The target is a YCII-related domain-containing protein from Actinomycetota.

Target sequence: MRWSVGFVAEGDPATDAVVTMDEVVELADAVAPLNGIATGGNSTRYGAQIVVEAETREEAIARGRAQFDAAVVKAGLPGYPVVREEAISEFEDMMGEP

Starting antibody Fv, with heavy (HC) and light (LC) chains each numbered sequentially: VH: QVQLQESGPGLVKPSETLSLTCTVSGGSISISGIYWGWIRQPPGKGLEWIGSIDYSGSTNYNPSLKSRVTISVDTSKNQFSLKMNSMTAADTAVYYCARLRRRKILALLGYYSYSAGYWGQGTLVTVSS VL: QSALTQPPSVSGAPGQRVAISCTGSSANGLVNIFVHWYQQLPRTAPKLLIYGNYKRPSGVPDRFSGSQSGTSASLVITGLQPEDEADYFCQSFDLSLNAIVFGTGTKVTVL

Here is the predicted structure of the unmutated complex.
């Protein structure tokens, strides 16, 4: 079962470095092979949504978090704490109509 | 299965107002997260979004057309409508109504998009004297 | 902003692979391009083919796939069929204008 899994990482705007748009572009490139997208920049905040295969929501979040953390390292971003996470199954996304 | 059908005149004189209605069948127009849109296509050219309305009457218009466009909804008739003032030859196009689904890009990221999953057949509107 | 640029045409023989690019600005805060794709057969209404860059609605063959890399999205048709001869449009949403934007369109010709 495919899941769209999202994570938002957020630093302290008073003490942590601003994440530039160029740095978020690196995250975008890192998650693109995972059918992912990235956002954030010009702030202490960045995030991504990625696609994972899993049987349960908990498994999807765990696998997605590992891939998100790896993408953050690959992108060279500061490892800010993840403050939000969500998962939506493909069945939940397709419920009703396109 | 939801179906959409445009109705209205196929010929409009320059400077006059176009009035089109889209009738929705096979489902209710009153659905949260659904928007009812108008999209046009000049012959042999690309697609242009005109505007959208939800069942509460909240509208959103293409900025380039906003000054002359009004979209309205009649939930009791399961219909929504387009009025476009001051028509010119450049407005000659096939006009489609469409059902747009708001797609949240996970609420965490604060972004969304709209996908048009259902389209009417389209109606050609010619602006000619 | 009508910044979604597509090639005017692409062609391929039956059974081949074709790719259609859609290139646009990501200036409104979403870094990756995020698009839906529509197929428009001759003299018909557009049909949603791919949404959310890669997702196929029910009834769309798996020979249609979507991907993206930064500011460029791609629609790929493998095993090209004669019935795939159509116009293809990408479509995005500009958050700053609160506006739906369509790409310039690509005609696929099956040789």
């Amino acid at each position: 079962m495919r899941w769209s899994v999202g994570f938002v990482a957020e630093g302290d705007p008073a003490t942590d470095a601003v994440v530039t748009m160029d740095e978020v572009v690196e995250l975008a490139d890192a998650v693109a092979p995972l059918n992912g997208i990235a956002t954030g920049g010009n702030s202490t905040r960045y995030g991504a949504q990625i696609v994972v295969e899993a049987e349960t929501r908990e498994e999807a979040i765990a696998r997605g978090r590992a891939q998100f953390d790896a993408a953050v390292v690959k992108a060279g971003l500061p490892g800010y704490p993840v403050v939000r996470e969500e998962a939506i199954s493909e069945f939940e996304d397709m419920m009703g109509e396109p | 299965q939801v179906q959409l059908q445009e109705s209205g005149p196929g010929l409009v004189k320059p400077s006059e107002t176009l009035s089109l209605t889209c009738t929705v069948s096979g489902g209710s127009i009153s659905i949260s997260g659904i928007y009812w849109g108008w999209i046009r296509q000049p012959p042999g050219k690309g697609l242009e979004w005109i505007g959208s309305i939800d069942y509460s009457g909240s509208t959103n218009y293409n900025p380039s057309l906003k000054s002359r466009v009004t979209i309205s909804v009649d939930t009791s008739k399961n219909q929504f409508s387009l009025k476009m003032n001051s028509m010119t030859a450049a407005d000659t196009a096939v006009y489609y109504c469409a059902r747009l689904r708001r797609r949240k890009i996970l609420a965490l990221l604060g972004y969304y998009s709209y996908s048009a999953g259902y389209w009417g057949q389209g109606t050609l509107v010619t602006v000619s004297s | 902003q009508s910044a979604l640029t597509q090639p005017p045409s692409v062609s391929g023989a039956p059974g081949q692979r074709v790719a259609i690019s859609c290139t646009g600005s990501s200036a409104n805060g979403l870094v990756n391009i995020f698009v839906h794709w529509y197929q428009q057969l001759p003299r018909t209404a557009p049909k949603l083919l791919i949404y959310g860059n890669y997702k196929r609605p029910s009834g769309v063959p798996d020979r249609f796939s979507g991907s993206q890399s930064g500011t460029s999205a791609s629609l790929v048709i493998t095993g090209l069929q004669p019935e795939d001869e159509a116009d293809y449009f990408c479509q995005s949403f500009d958050l700053s204008l609160n506006a739906i934007v369509f790409g310039t369109g690509t005609k696929v010709t099956v040789l």

None of these binders has been made or assayed; all structures and binding effects are predictions.

Trial 1 combines HC R101->M + L106->R + L108->I with LC L30->Y. R101 hydrogen-bonds to the target's E97 backbone, L106 rests on target G6 and Q49, L108 lies along R84 to E86, and L30 grazes I37 to T39. Predicted affinity drops sharply from that of the starting design, which remains the incumbent. No reliable pose emerges. Lost hydrogen bonding at 101 or a charge in a snug site at 106 could be responsible.

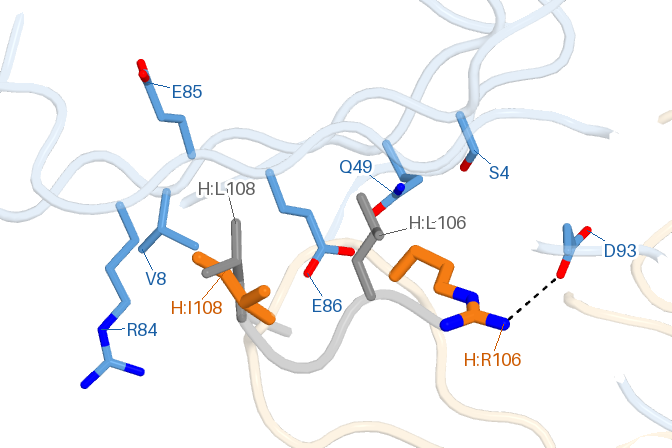
HC L108->I + L106->R near target Q49, R84 and E86, with old side chains gray, new ones orange and target residues blue. These views use one predicted model apiece and draw its polar contacts as dashes; the description keeps to bonds found in a majority of the models.

Trial 2 is LC Y54->N + K55->R. Y54 lies against target N35 and V51, and K55 forms a salt bridge with target D93. The predicted effect on binding is unfavorable. The pose is uncertain, but since arginine keeps the charge, loss of the aromatic ring is the more plausible cause.

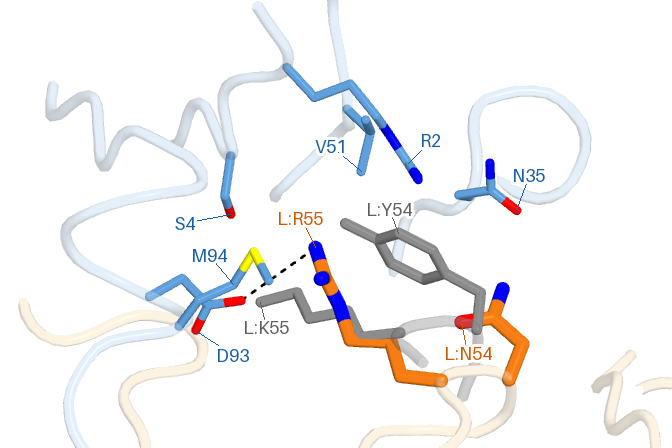
LC K55->R + Y54->N near target N35, V51 and D93.

Trial 3 joins HC R99->K + L108->A + S115->H to LC V31->P. R99 brushes target E97, L108 lines R84 to E86, and S115 has no stable contact. V31 sits against the target helix at V24, V25 and A28 and pairs backbones with A38. The variant is predicted to bind far more loosely and cannot be placed reliably. Proline lacks an amide hydrogen and may disrupt that pairing, although the other replacements could contribute.

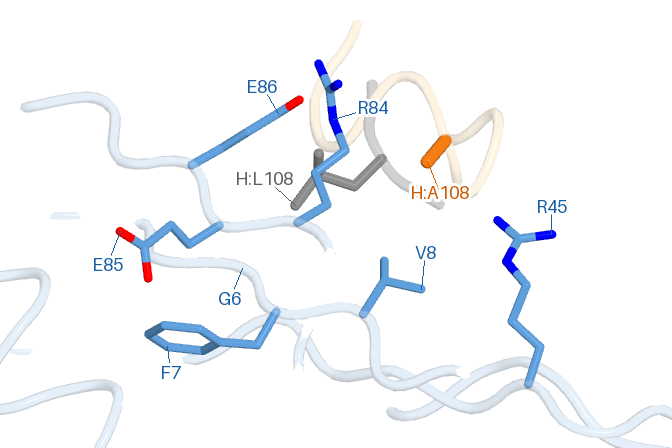
HC L108->A near target V8, R84 and E86.

Trial 4 tests HC L106->I with LC Y54->F, at residues touching target G6 and Q49, and N35 and V51, respectively. This is likely on par with the incumbent, which stays. I106 moves to target I37 and T39, F54 keeps the tyrosine's contacts, and HC Y111 loses its hydrogen bond to T39. The hydroxyl at 54 appears dispensable, and 106 seems to accept another aliphatic shape.

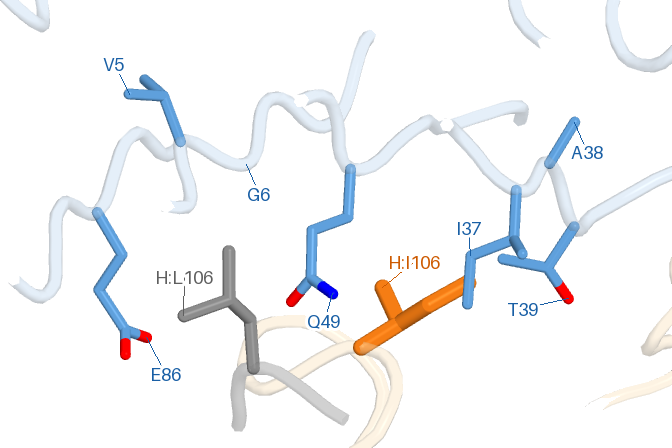
HC L106->I near target G6, I37, T39 and Q49.

Trial 5 is HC R99->W + R103->F. R99 only skims target E97, whereas R103 hydrogen-bonds to the D93 backbone. The computed verdict is neutral, and neither replacement is kept. W99 settles against target G96 while F103 finds no lasting partner, so a gain may offset a loss, or both may matter little.

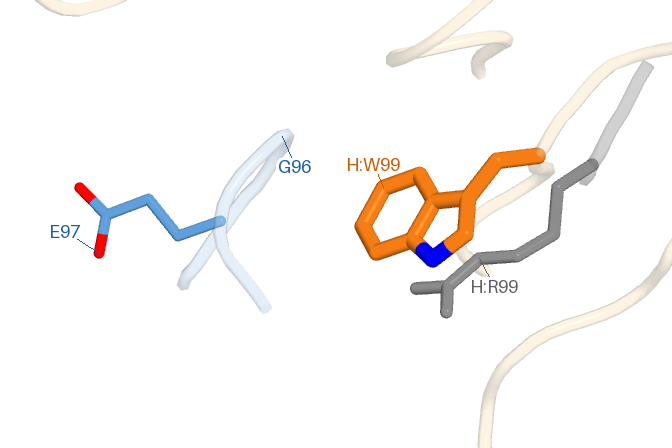
HC R99->W near target G96 and E97.

Trial 6, HC L106->N + L108->A, alters the leucines that meet target G6 and Q49 and the R84 to E86 strand. Predicted affinity goes down, and the pose is unresolved. Both replacements remove nonpolar surface from the tip of CDR-H3, which probably weakens its hold on the target's sheet.

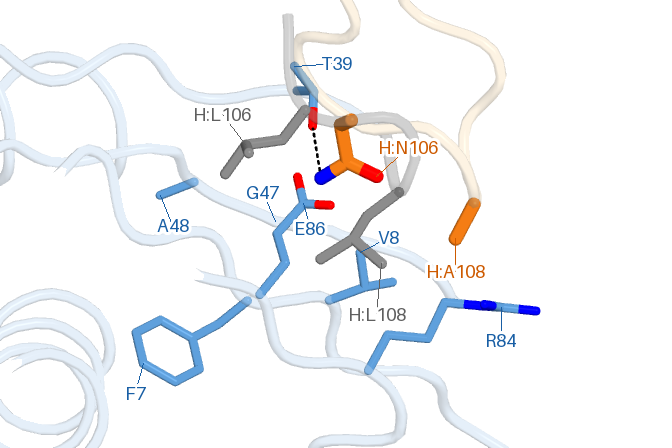
HC L106->N + L108->A near target V8, T39, R84 and E86.

Trial 7 pairs HC L108->D with LC N32->R. L108 runs along target R84 to E86 and hydrogen-bonds to E86 through its backbone. N32 touches target A28 and I37 and bonds to the A38 backbone. The predicted effect is strongly favorable, and the variant becomes the incumbent.

The pose shifts: D108 meets target T39, and R32 makes only glancing contacts around M21, V25 and I37 to G40. HC K104 gains a salt bridge to target E86, though near the like-charged R84, and HC R103 bonds to the E97 backbone. Contacts from HC I105, A107 and Y111 are lost. The benefit may come from this rearrangement and cannot be assigned to either replacement alone.

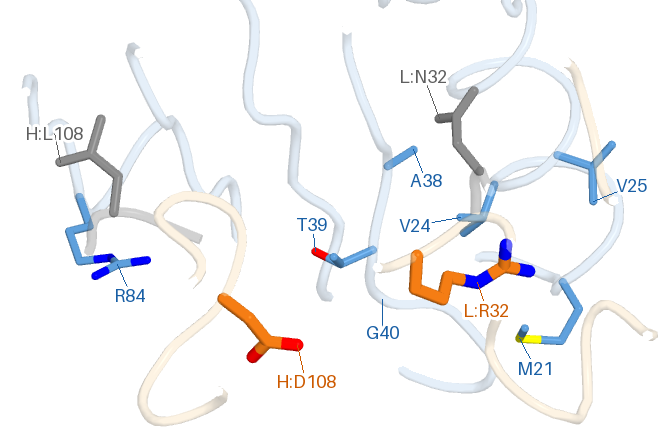
LC N32->R + HC L108->D near target M21, V25, T39 and R84, with the old binder laid onto the new pose.

Trial 8 is HC K104->V + I105->T. K104 holds the salt bridge to target E86, and I105 lightly touches target I37 and Q49. Binding is predicted to be much looser, with no dependable pose. Valine cannot pair with glutamate, a plausible cause, though threonine also makes the loop more polar at 105.

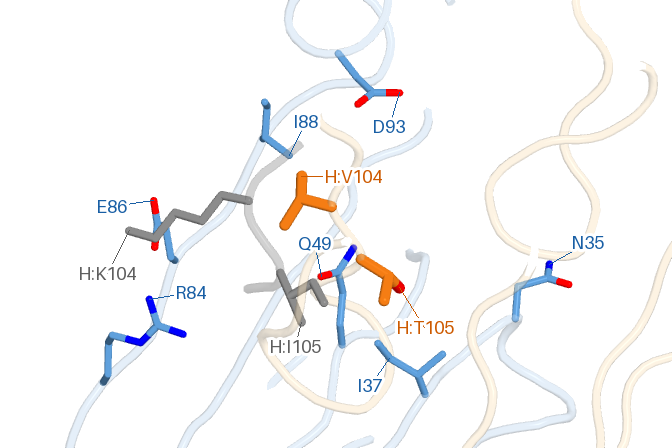
HC K104->V + I105->T near target I37, Q49 and E86, with the variant laid onto the earlier pose.

Trial 9 combines HC R101->L + D108->E with LC S26->Y + Y54->L. R101 bonds to the target backbone at D93, G96 and E97, D108 touches T39, Y54 covers N35 and V51, and S26 has no persistent contact. This is likely a far poorer binder than the incumbent, and its placement is uncertain. Losing the arginine's hydrogen bonds or the ring at 54 would fit trials 1 and 2, but neither is isolated.

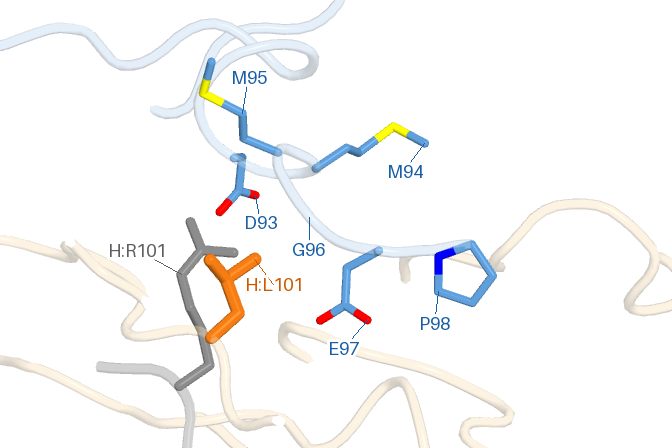
HC R101->L beside target D93 to P98.

Trial 10 is HC L109->P with LC R32->N. L109 leans on target R84, and R32 skims M21, V24, V25 and I37 to G40. The computed verdict is stabilizing, and both replacements enter the incumbent.

P109 and N32 touch the target only lightly. Elsewhere, HC I105 gains target I37 and T39, and HC L106 gains I88. HC K104 escapes its closeness to R84, while HC R99 and R103 lose their bonds to E97. Proline may stiffen CDR-H3 in a useful shape. Evidently the arginine at 32 is not needed to sustain the earlier gain.

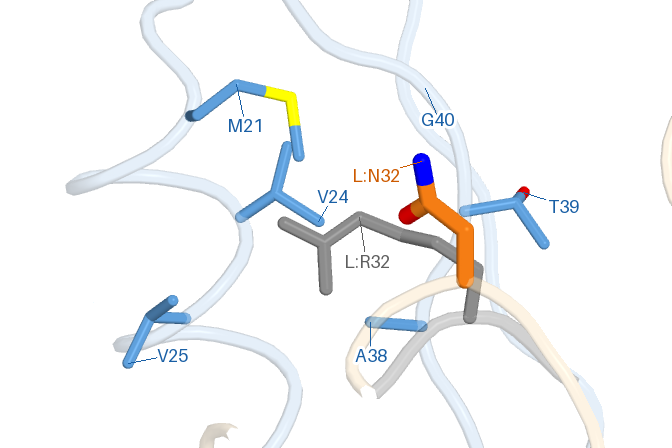
LC R32->N near target M21, V25, A38 and T39.

Trial 11 applies HC D108->K with LC Y51->P. In the incumbent, D108 touches target V8, hydrogen-bonds to T39 and forms salt bridges with R45 and R84, while framework residue Y51 rests on target P98. Predicted affinity falls steeply, and no trustworthy pose is found. Lysine would face arginines of like charge, and proline may distort the framework strand.

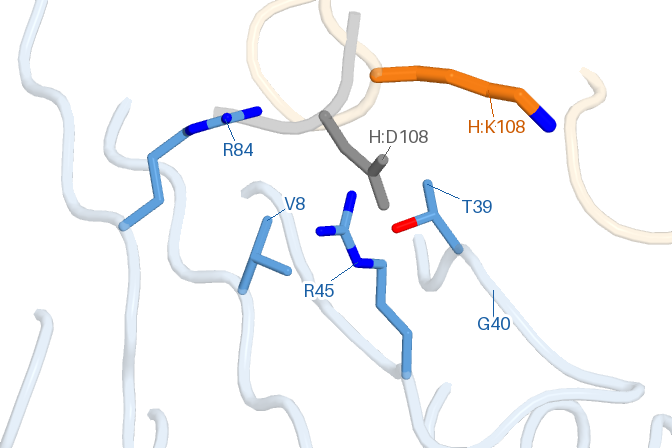
HC D108->K near target T39, R45 and R84.

Trial 12 combines HC A107->I + D108->L with LC S26->E + I33->L. A107 touches target G6, F7, R84 and E85, with backbone hydrogen bonds to R84 and E86. D108 bridges to R45 and R84, I33 grazes target I37, and S26 has no regular partner. The predicted effect is favorable, and all four are carried forward.

I107 spreads over target G6, V8, I37 to T39, A48 and Q49, whereas L108 only brushes T39. E26 and L33 engage no more than their predecessors. HC L106 regains G6 and K104 regains its E86 salt bridge, while HC I105 and Y111 lose packing. Isoleucine probably covers the sheet better than alanine, as glycine and alanine in the target leave room for it. The group improves despite giving up the aspartate's salt bridges.

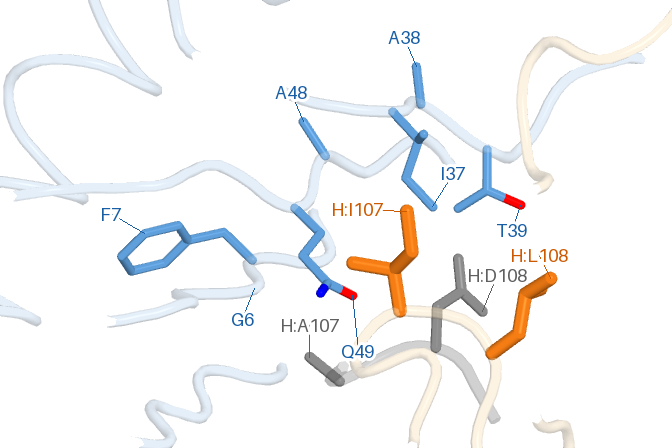
HC A107->I + D108->L near target G6, I37, T39 and Q49.

Trial 13 is HC I105->K + L108->Q with LC N32->Q + F34->L. I105 skims target I37 and Q49, and L108 skims T39. N32 pairs backbones with target A38 and touches T39, and F34 covers I37 and Q49. The variant is predicted to bind much more loosely, without a settled pose. Extra polarity and a lost ring beside I37 may both weaken the nonpolar center of the interface.

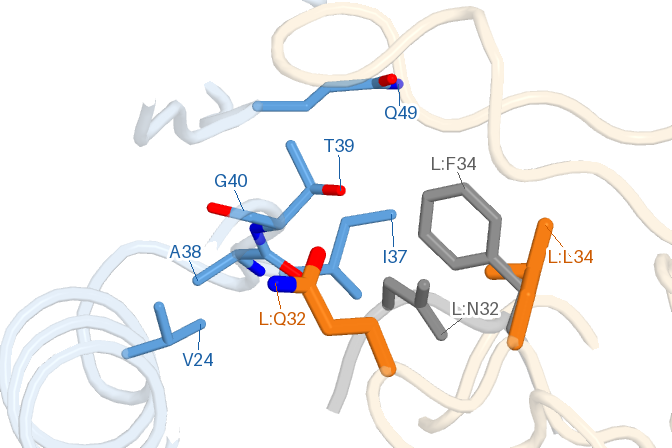
LC N32->Q + F34->L near target I37, A38, T39 and Q49, with the variant laid onto the earlier pose.

Trial 14 tests LC V31->S + F34->V. V31 contacts target A28 and pairs backbones with A38, and F34 lies over I37 and Q49. This is likely a far poorer binder than the incumbent, and it cannot be positioned with confidence. Serine could still make the backbone bond, so reduced hydrophobic packing at either site is the likelier explanation.

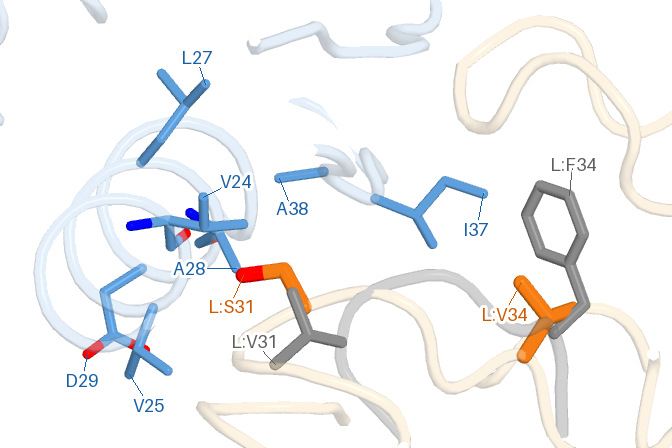
LC V31->S + F34->V near target V24, A28, I37 and A38, with the variant laid onto the earlier pose.

Trial 15 is HC R101->W + S115->V. R101 lies against target M94 and P98 and forms a salt bridge with E97, while S115 grazes P98. The computed verdict is strongly destabilizing. W101 still touches E97 and P98 but offers no charge, and V115 loses steady contact. A new hydrogen bond from LC S69 to target D29 does not compensate. The lost salt bridge is the probable cause, consistent with the other replacements of R101.

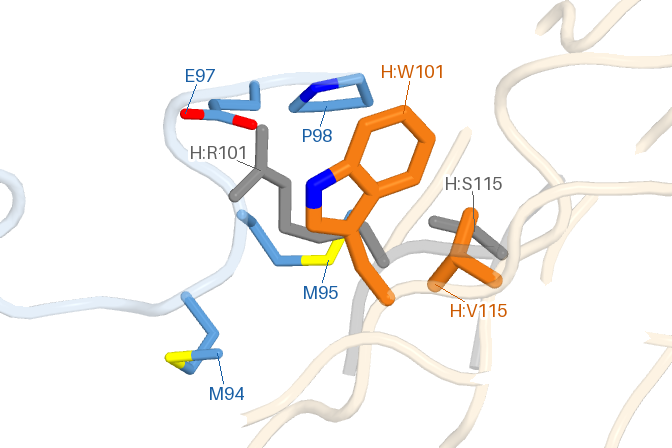
HC R101->W + S115->V near target M94, E97 and P98.

The best design is that of trial 12, which has a confidently modeled interface and is predicted to bind far better than the start. Its net changes are HC A107->I + L109->P and LC S26->E + I33->L, since HC 108 and LC 32 have returned to their original residues.

Final sequence: VH: QVQLQESGPGLVKPSETLSLTCTVSGGSISISGIYWGWIRQPPGKGLEWIGSIDYSGSTNYNPSLKSRVTISVDTSKNQFSLKMNSMTAADTAVYYCARLRRRKILILPGYYSYSAGYWGQGTLVTVSS VL: QSALTQPPSVSGAPGQRVAISCTGSEANGLVNLFVHWYQQLPRTAPKLLIYGNYKRPSGVPDRFSGSQSGTSASLVITGLQPEDEADYFCQSFDLSLNAIVFGTGTKVTVL

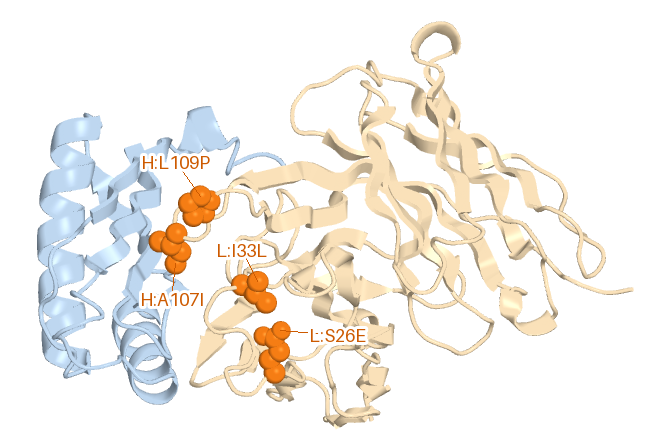
The final complex, with the target pale blue, the binder pale orange and side chains that differ from the start as orange spheres.

The predictions favor aliphatic side chains at HC 106 and 107, covering the target's sheet around G6, V8, I37 and Q49, with proline at HC 109 beside R84. They favor positive charge at the acidic margins: arginine at HC 101 for target E97 and lysine at HC 104 for E86. On the light chain, they favor valine at 31 against target A28, backbone pairing of 31 and 32 with A38, and aromatic rings at 34, over I37 and Q49, and at 54, beside N35. HC 108 can be aspartate or leucine, depending on its neighbors.

They disfavor removing the charges at HC 101 or 104, polar residues at HC 105 or 106, lysine at HC 108 near the target's arginines, smaller side chains at LC 31, 34 or 54, and proline at LC 31 or 51. Every replacement was made alongside others, so these single-position preferences remain inferences.